# Antibody contacts on a SpoVG family protein

This site asks an antibody to cover greasy side chains while also satisfying acidic groups and exposed backbone. The target is a SpoVG family protein from Candidatus Saccharibacteria. It presents a turn at T38 to Y44, with L40 beside D41, and a helix at F77 to E85, with F84 beside E85. A polar tail follows the helix.

Target sequence: MVVSEVNVTPVKPNNGLIAIASVVLDDSIYLNSIAVYTKLDGSYRLLYPTKQVGNKSVGYHYPINRLTSRLIEDAVFKKCSELFEGSSNDRHGKNTPDL

Starting antibody Fv: VH: EVQLVESGGGLVQPGGSLRLSCAASGFILGVNVIHWVRQAPGKGLEWVASIHPLYSATYYADSVKGRFTISADTSKNTAYLQMNSLRAEDTAVYYCARLPPPYRYSGSFAYWGQGTLVTVSS VL: DIQMTQSPSSLSASVGDRVTITCRASQSTGSKVAWYQQKPGKAPKLLIYSDDILASGVPSRFSGSRSGTDFTLTISSLQPEDFATYYCQQLYLGDTLVVTFGQGTKVEIK

Structure prediction before any mutation:
Amino acid sequence: MVVSEVNVTPVKPNNGLIAIASVVLDDSIYLNSIAVYTKLDGSYRLLYPTKQVGNKSVGYHYPINRLTSRLIEDAVFKKCSELFEGSSNDRHGKNTPDL
Amino acid sequence: EVQLVESGGGLVQPGGSLRLSCAASGFILGVNVIHWVRQAPGKGLEWVASIHPLYSATYYADSVKGRFTISADTSKNTAYLQMNSLRAEDTAVYYCARLPPPYRYSGSFAYWGQGTLVTVSS
Amino acid sequence: DIQMTQSPSSLSASVGDRVTITCRASQSTGSKVAWYQQKPGKAPKLLIYSDDILASGVPSRFSGSRSGTDFTLTISSLQPEDFATYYCQQLYLGDTLVVTFGQGTKVEIK
């Protein structure tokens, strides 16, 4: 499985949310609207988009195994480090809004 | 490039107060956990306090609870350590730092300032 | 209330020796450990994070490992620039956030 076209767009921080991410899987499937959170211990977390249906939250798209989840996380969190932690001068997201 | 620069250290009498500053550049302080770590002369590293500015979450070592207050001004990209009721055993070099989080990959590196010396002596 | 017990507190070794430093956590937390090198008058330098991942620019003679609550830093062939003090560090978030350092291991020339 190949993760490509990783975009991380910073948002105004709100209750741990710091960015919205998108990726392309196997040059074929676009996953967008992936929320990026910072956690209390300083690590990042992804939350995949859901919809409220009755009293249940139903996922739109999400990885169903640990290997795929980690591949997406590794790719997105590398971009997050570049944007929020200063790992690269010229590797910020192409459409980064003001923070 | 990432930099952390501490300032505000000096000589203070026991019972006195001092405010340390940690000016951050090259990264966004407001969404990163910042730590204060001290080292007494000839001794090991001792964690003092942490702040996650986004959550306004603060944490303290037992040795400083009630005496020290960590804070941040995200508009200035700066963290602070207010030290009150200082004791001789608070004498140390104080570092501000970003430390690796507990998970396999976060894209983080550790960054340390050069330290600022606080001496508590009559 | 996690404690990191680092051993030995000091050791003497010759250039080329294999050096092993151990930290033991008092409880299993699942948290990863970092290792630092510190030379006199300087800030600590990150060597290893996440138990076994080598930090950028750190020579491959350094390695880390984990077995349960035992964490190990190994220098496979000690070099003259490796004489320093080494610290382990854990960051744990339970009911509160706690950062703990081992007490340090001074590596000296024999």

All structures and binding effects here come from computation, and none from measurement. Numbering is sequential along each chain. Antibody residues are marked heavy-chain or light-chain, and unmarked residues belong to the target. Each mutant is built on, and compared with, the best design so far, called the working design.

## CDR3 loops across the helix and turn

The first replacement is heavy-chain S108N, in CDR-H3, where the serine only grazes S81 and E85. The mutant's predicted binding parallels that of the starting design, which stays the working design. The asparagine rests against S88 and hydrogen-bonds to it, but the backbone of heavy-chain G107 loses its bond to S81. The two changes may cancel.

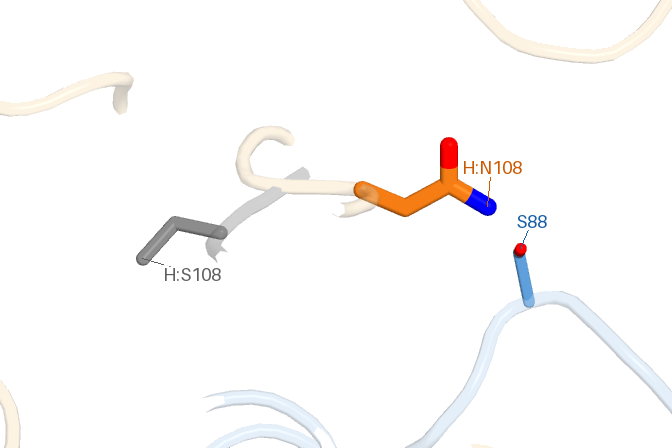
Heavy-chain S108N near S88, with the old side chain gray, the new one orange and target residues blue. The close-ups each come from a single predicted structure, whose polar contacts are dashed; some don't hold up in repeat predictions, and the text doesn't count them.

Heavy-chain P101Q comes with light-chain L93N. The proline lies against G42 and S43, and the leucine against L40 and D41. This pair is predicted to underperform the working design and is dropped. The model cannot place the antibody reliably, so the new contacts are unknown. Losing a loop-stiffening ring or a hydrophobic partner for L40 could each be responsible.

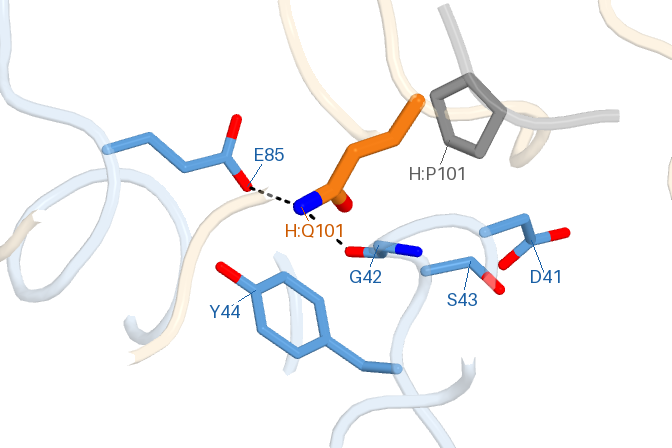
Heavy-chain P101Q with target residues D41 to Y44 and E85.

Heavy-chain P102D puts an acid in place of a proline that sits against D41. The mutant is computed to bind about as well as the working design and is not kept. The aspartate hardly reaches D41, which may limit repulsion between them. Light-chain L97 picks up contact with D41, while heavy-chain Y55 loses K39.

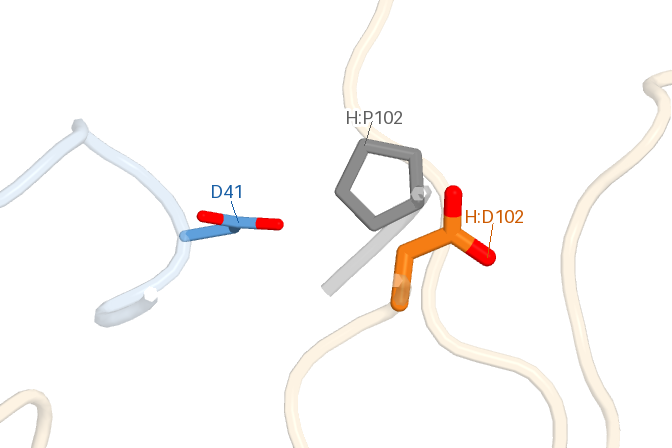
Heavy-chain P102D beside D41.

Heavy-chain S108H returns to the serine that skims S81 and E85. Predicted binding hardly changes, and the serine stays. Histidine is just as loosely engaged, suggesting that the position has room for a larger polar group but little to offer it.

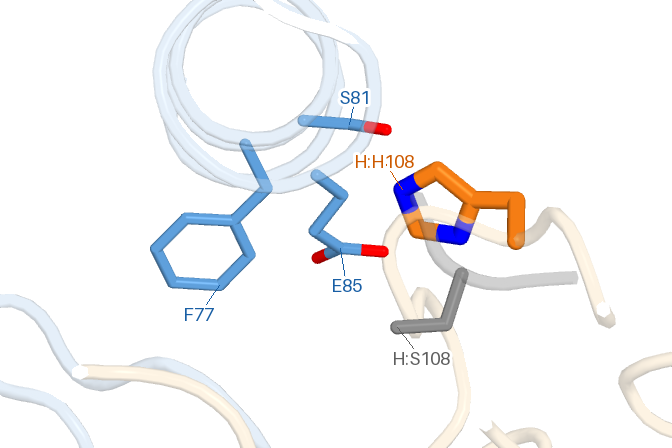
Heavy-chain S108H with F77, S81 and E85.

## Heavy-chain loops and the edges of the site

Heavy-chain G30L adds a side chain at a CDR-H1 position with no lasting target contact. The mutant's predicted binding outperforms the working design's, and it becomes the new working design. The leucine only brushes P13. Elsewhere, heavy-chain Y111 gains contact with S88 and light-chain L97 with D41, while heavy-chain Y55 leaves K39. So little direct contact hardly explains the gain, and leucine may instead restrict a flexible loop.

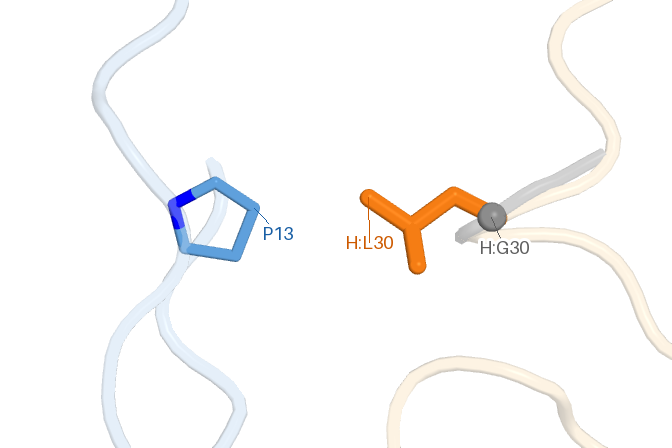
Heavy-chain G30L near P13.

The next mutant combines heavy-chain F27I, Y55N and P101Y. The phenylalanine lies against E85 and the proline against G42 and S43. The tyrosine, in CDR-H2, covers G16, T38 and L40 and hydrogen-bonds to the T38 backbone. The combination is predicted to fall far below the working design and is discarded. No dependable bound arrangement emerges. Contacts on both helix and turn are altered at once, so no single replacement can be blamed.

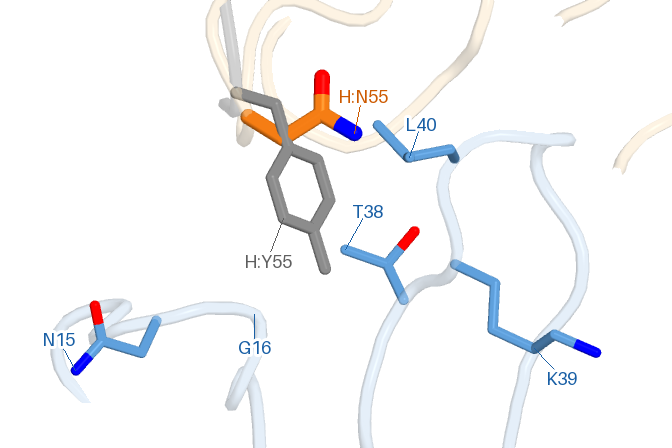
Heavy-chain Y55N, overlaid on the earlier complex, with N15, G16 and T38 to L40.

Heavy-chain R98P replaces an arginine at the base of CDR-H3 that lies along E85, forms a salt bridge with it and hydrogen-bonds to its backbone. The mutant is a much weaker predicted binder, so arginine stays. The model finds no trustworthy placement. Proline offers neither the charge nor the hydrogen-bond donors, and it may also distort the foot of the loop.

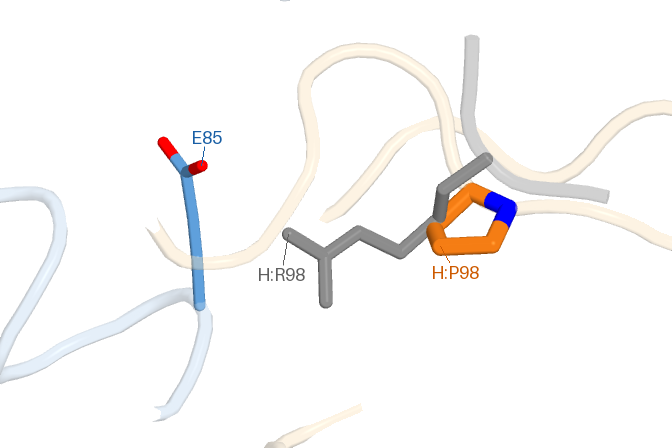
Heavy-chain R98P, overlaid on the earlier complex, with E85.

Heavy-chain P101G and Y111N remove the proline against G42 and S43 and a tyrosine that touches S88 and bonds to its backbone. Together they sharply reduce predicted binding and are rejected. Neither new residue holds on to the target, and light-chain L91 loses contact with D41. The smaller side chains probably leave gaps, and glycine may loosen CDR-H3.

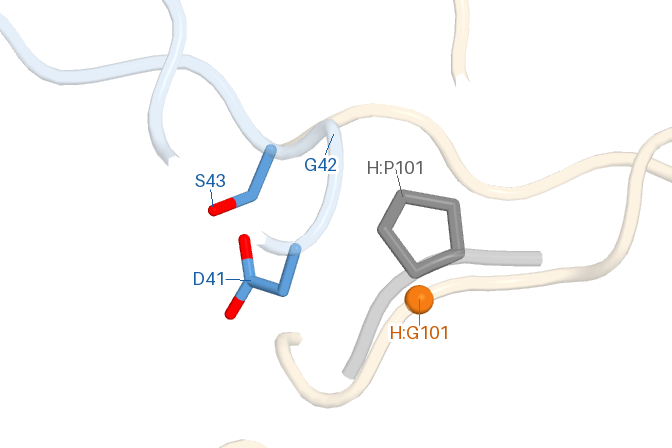
Heavy-chain P101G with D41, G42 and S43.

## The turn and the tail

Heavy-chain Y55V is paired with light-chain S56Y. The original tyrosine spans G16, T38 and L40, whereas the serine, in CDR-L2, just grazes N89. Predicted binding falls far short of the working design's, and the pair is dropped. Valine keeps only L40 and makes no bond to T38, while the new tyrosine meets N95. Heavy-chain Y111 also loses S88, and light-chain L91 loses D41. A short hydrophobic group seems unable to replace the ring's reach and hydrogen bonding, though the light-chain change may contribute.

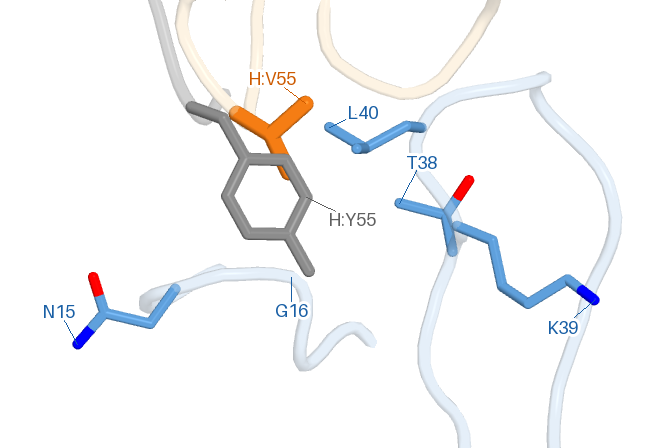
Heavy-chain Y55V with N15, G16 and T38 to L40.

Heavy-chain H52Y and Y111F come with light-chain S56R. The histidine touches T38 and L40 and hydrogen-bonds to T38 and the K39 backbone. The tyrosine bonds to the S88 backbone, and the serine skims N89. This mutant is predicted to underperform the working design and is set aside.

Heavy-chain Y52 preserves the hydrogen bonds and touches L40 and G42, but the antibody shifts. Heavy-chain L54 and Y55 leave G16, and heavy-chain P101 leaves S43, although contacts form with K39 and D41. The phenylalanine disengages and the arginine meets K94. The larger ring at position 52 may force the shift, but it is not tested alone.

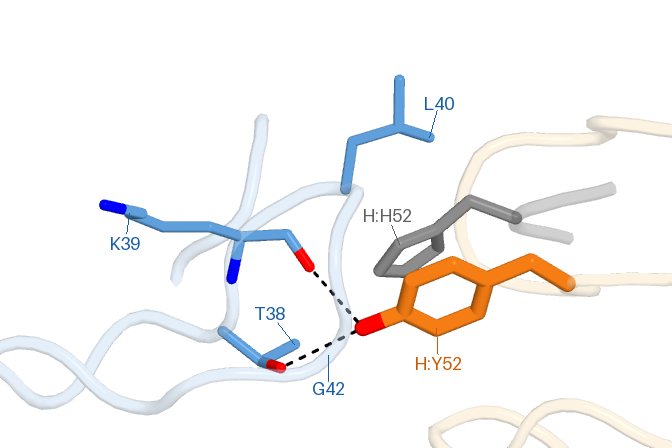
Heavy-chain H52Y with T38, K39, L40 and G42.

Heavy-chain I28W accompanies light-chain L91K. The isoleucine rests on F84, with a hydrogen bond between their backbones, and the leucine contacts D41. The mutant is a far weaker binder in the model and is not kept. Tryptophan leaves F84 for T96 to L99 and bonds to the P97 backbone. Lysine scarcely reaches D41 despite its opposite charge. Heavy-chain Y103 gains S43, but light-chain L93 loses L40 and heavy-chain Y111 loses S88. A probably mobile tail may be a poor exchange for the helix.

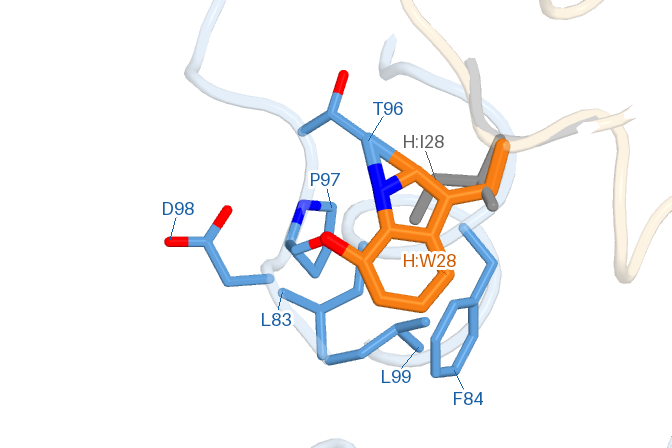
Heavy-chain I28W with L83, F84 and T96 to L99.

Heavy-chain Y59L and P101R alter a tyrosine at the fringe of L40 and the proline against G42 and S43. The pair hurts predicted binding and is rejected. Leucine makes no lasting contact. Arginine keeps the proline's partners, bonds to the G42 backbone and forms a salt bridge with E85. Heavy-chain V33 gains D41 and heavy-chain F109 gains S88, while light-chain L91 loses D41. These mostly richer contacts do not explain the decline, and the proline may matter for loop shape.

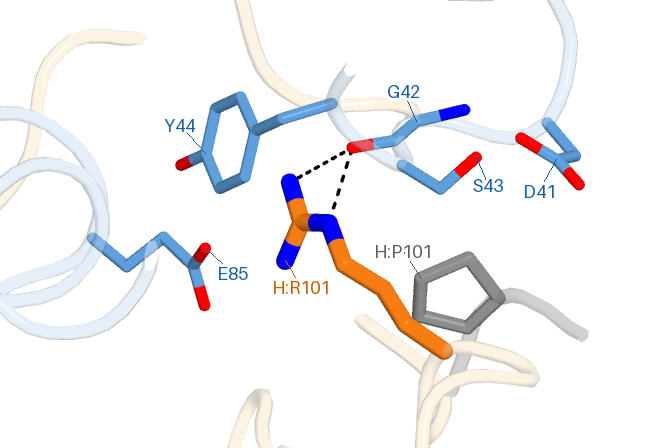
Heavy-chain P101R with D41 to Y44 and E85.

## Around E85 and D41

Heavy-chain G26L enlarges a CDR-H1 glycine that lies just within reach of E85 and G86. Predicted binding underperforms the working design's, so glycine stays. The leucine only brushes G86 and S87. The hydrogen bond to the E85 backbone passes from heavy-chain R98 to heavy-chain Y111, which leaves S88, and light-chain L91 loses D41. Added bulk here appears to disturb the neighbors while offering little itself.

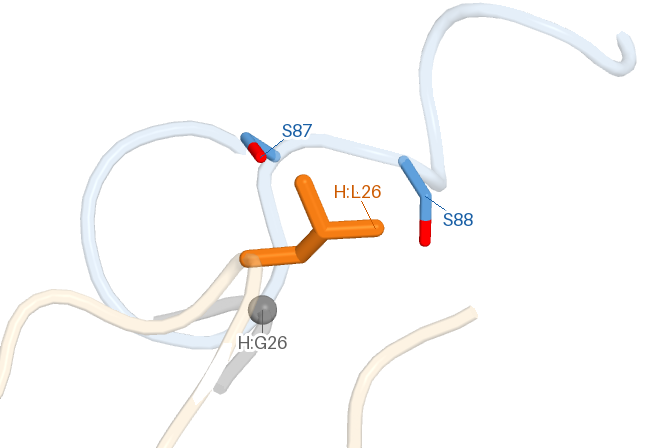
Heavy-chain G26L near S87 and S88.

Light-chain L91F puts an aromatic ring in place of the CDR-L3 leucine against D41. The mutant is predicted to do worse than the working design and is dropped. Phenylalanine does not hold the contact, and light-chain L97 loses D41 too. Heavy-chain Y111 leaves S88, while heavy-chain I28 gains P97. The rigid ring probably fits less well beside the turn.

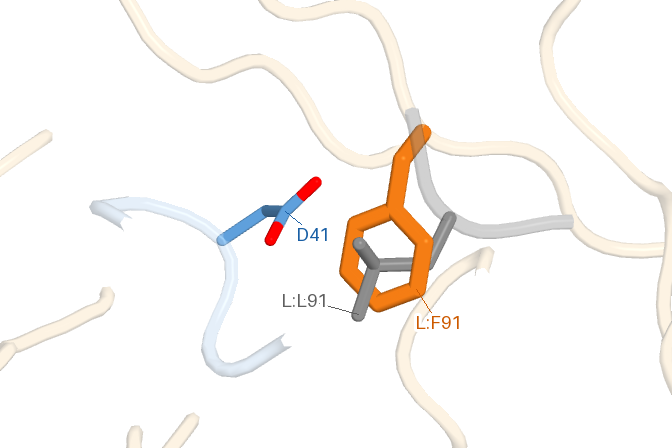
Light-chain L91F near D41.

Heavy-chain V33I and Y55N are combined with light-chain L93N. The valine skims L40 to G42, the tyrosine covers G16, T38 and L40, and the leucine contacts L40 and D41. This mutant is a much weaker predicted binder and is discarded. Its placement is too uncertain to assign contacts. Turning hydrophobic partners of L40 into small amides is a plausible cause, although no replacement is isolated.

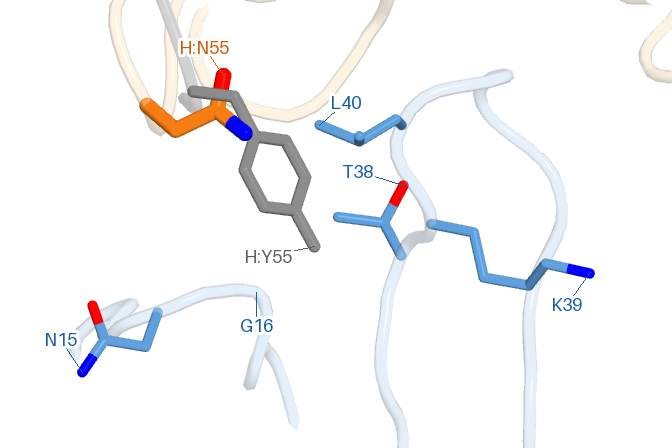
Heavy-chain Y55N with N15, G16 and T38 to L40.

## CDR-H3 along the helix

Heavy-chain G107Q comes with heavy-chain F109P. The glycine's backbone hydrogen-bonds to S81, and the phenylalanine has no regular target partner. The pair helps predicted binding and is carried into the working design. Glutamine keeps the backbone bond and adds contact with E82, while proline stays off the target. Heavy-chain Y103 now touches S43 and bonds to E85, although heavy-chain Y111 loses S88 and light-chain L91 loses D41. Glutamine may suit this polar helix face and proline may stiffen the loop, but their shares cannot be separated.

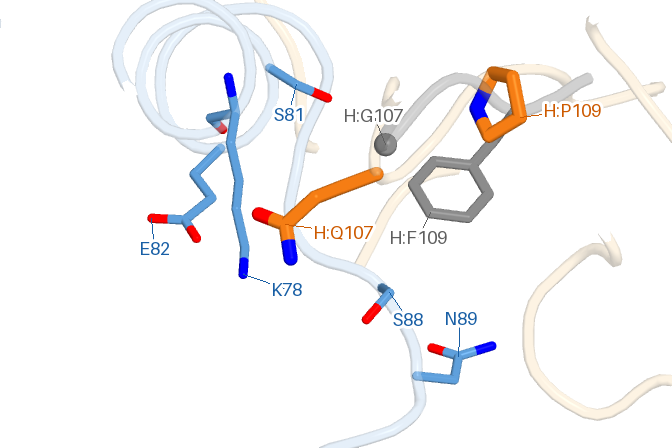
Heavy-chain G107Q and F109P with K78, S81, E82, S88 and N89.

Heavy-chain Y59S, S108N and A110S are made together. The tyrosine grazes L40, the serine now bonds to the G86 backbone, and the alanine makes no sustained contact. Predicted binding outperforms the working design's, and all three are kept. Asparagine retains the G86 bond, neither new serine engages the target, and heavy-chain V2 loses G86. The contacts do not account for the gain. Heavy-chain S108N alone is neutral in the starting design, so the benefit may come from its companions or from the altered loop.

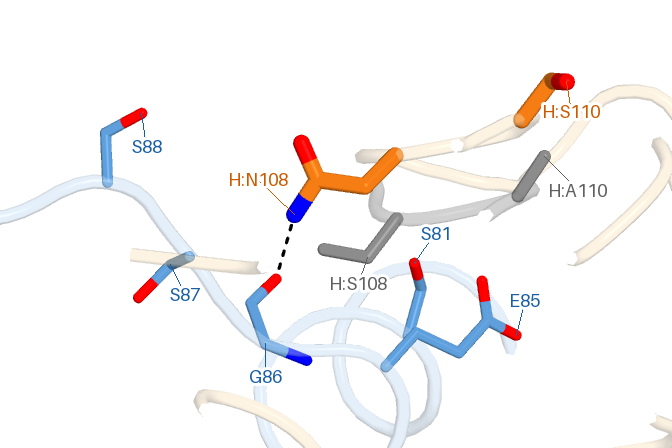
Heavy-chain S108N and A110S with S81 and E85 to S88.

Heavy-chain V31L and Q107L are combined with light-chain L97A. The valine rests on F84, the glutamine lies against S81 and E82 with its backbone bonded to S81, and the leucine contacts D41. The mutant is predicted to fall far below the working design and is rejected.

Heavy-chain L31 reaches I18, F84 and L99, but heavy-chain I28 loses its backbone bond to F84. Heavy-chain L107 meets K78 and E82 without the S81 bond, and the alanine only skims L40 and D41. Heavy-chain V2 and P101 regain G86 and G42, respectively. The added hydrophobic contact apparently cannot offset the lost hydrogen bonds and thinner cover on D41.

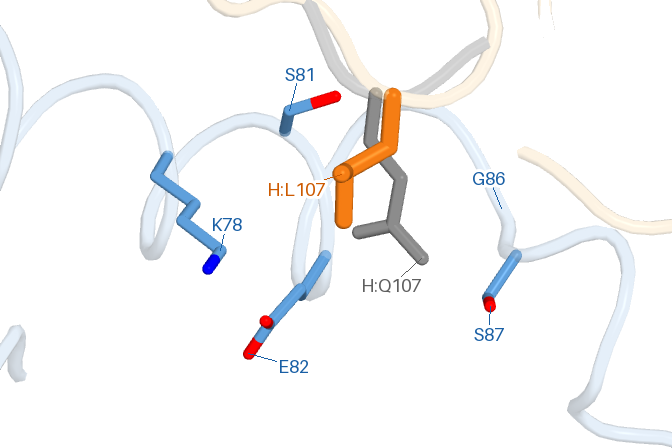
Heavy-chain Q107L with K78, S81, E82, G86 and S87.

## The whole interface

The best design overall carries heavy-chain G30L, Y59S, G107Q, S108N, F109P and A110S, with the light chain unchanged. Its predicted binding is far better than the starting design's, though the modelled interface is only moderately certain.

Final sequence: VH: EVQLVESGGGLVQPGGSLRLSCAASGFILLVNVIHWVRQAPGKGLEWVASIHPLYSATSYADSVKGRFTISADTSKNTAYLQMNSLRAEDTAVYYCARLPPPYRYSQNPSYWGQGTLVTVSS VL: DIQMTQSPSSLSASVGDRVTITCRASQSTGSKVAWYQQKPGKAPKLLIYSDDILASGVPSRFSGSRSGTDFTLTISSLQPEDFATYYCQQLYLGDTLVVTFGQGTKVEIK

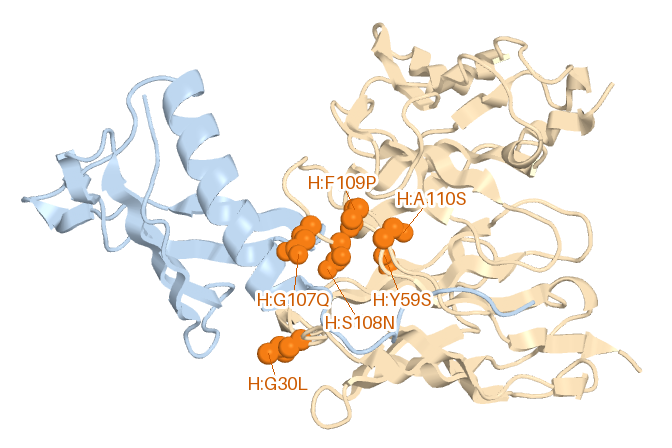
The final complex, with the target pale blue, the antibody pale orange and side chains that differ from the start as orange spheres.

At the turn, the predictions favor hydrogen bonding combined with hydrophobic cover. Heavy-chain H52 and Y55 bond to T38 and the nearby backbone while contacting L40, and light-chain L93 and L97 lie against L40 and D41. Heavy-chain P102 and Y103 cover the S43 side. Every mutant that replaces heavy-chain Y55 or P101 does worse, though always alongside other changes.

At the helix, they favor compact aliphatic residues against F84, as in heavy-chain I28 and V31, and hydrogen bonds to its backbone from heavy-chain I28 and N32. The helix end suits polar partners: heavy-chain R98 and S106 for E85, Q107 for S81 and E82, and N108 for G86. Heavy-chain R98 ends up bonded to the E85 backbone without its original salt bridge. Heavy-chain R104 sits near the like-charged R70, a possible liability that remains untested.

Away from the main contacts, leucine is favored over glycine at heavy-chain 30. The predictions argue against proline at heavy-chain 98, leucine at heavy-chain 26 and phenylalanine at light-chain 91. They also discourage giving up backbone hydrogen bonds on the helix for extra hydrophobic contact or a hold on the tail.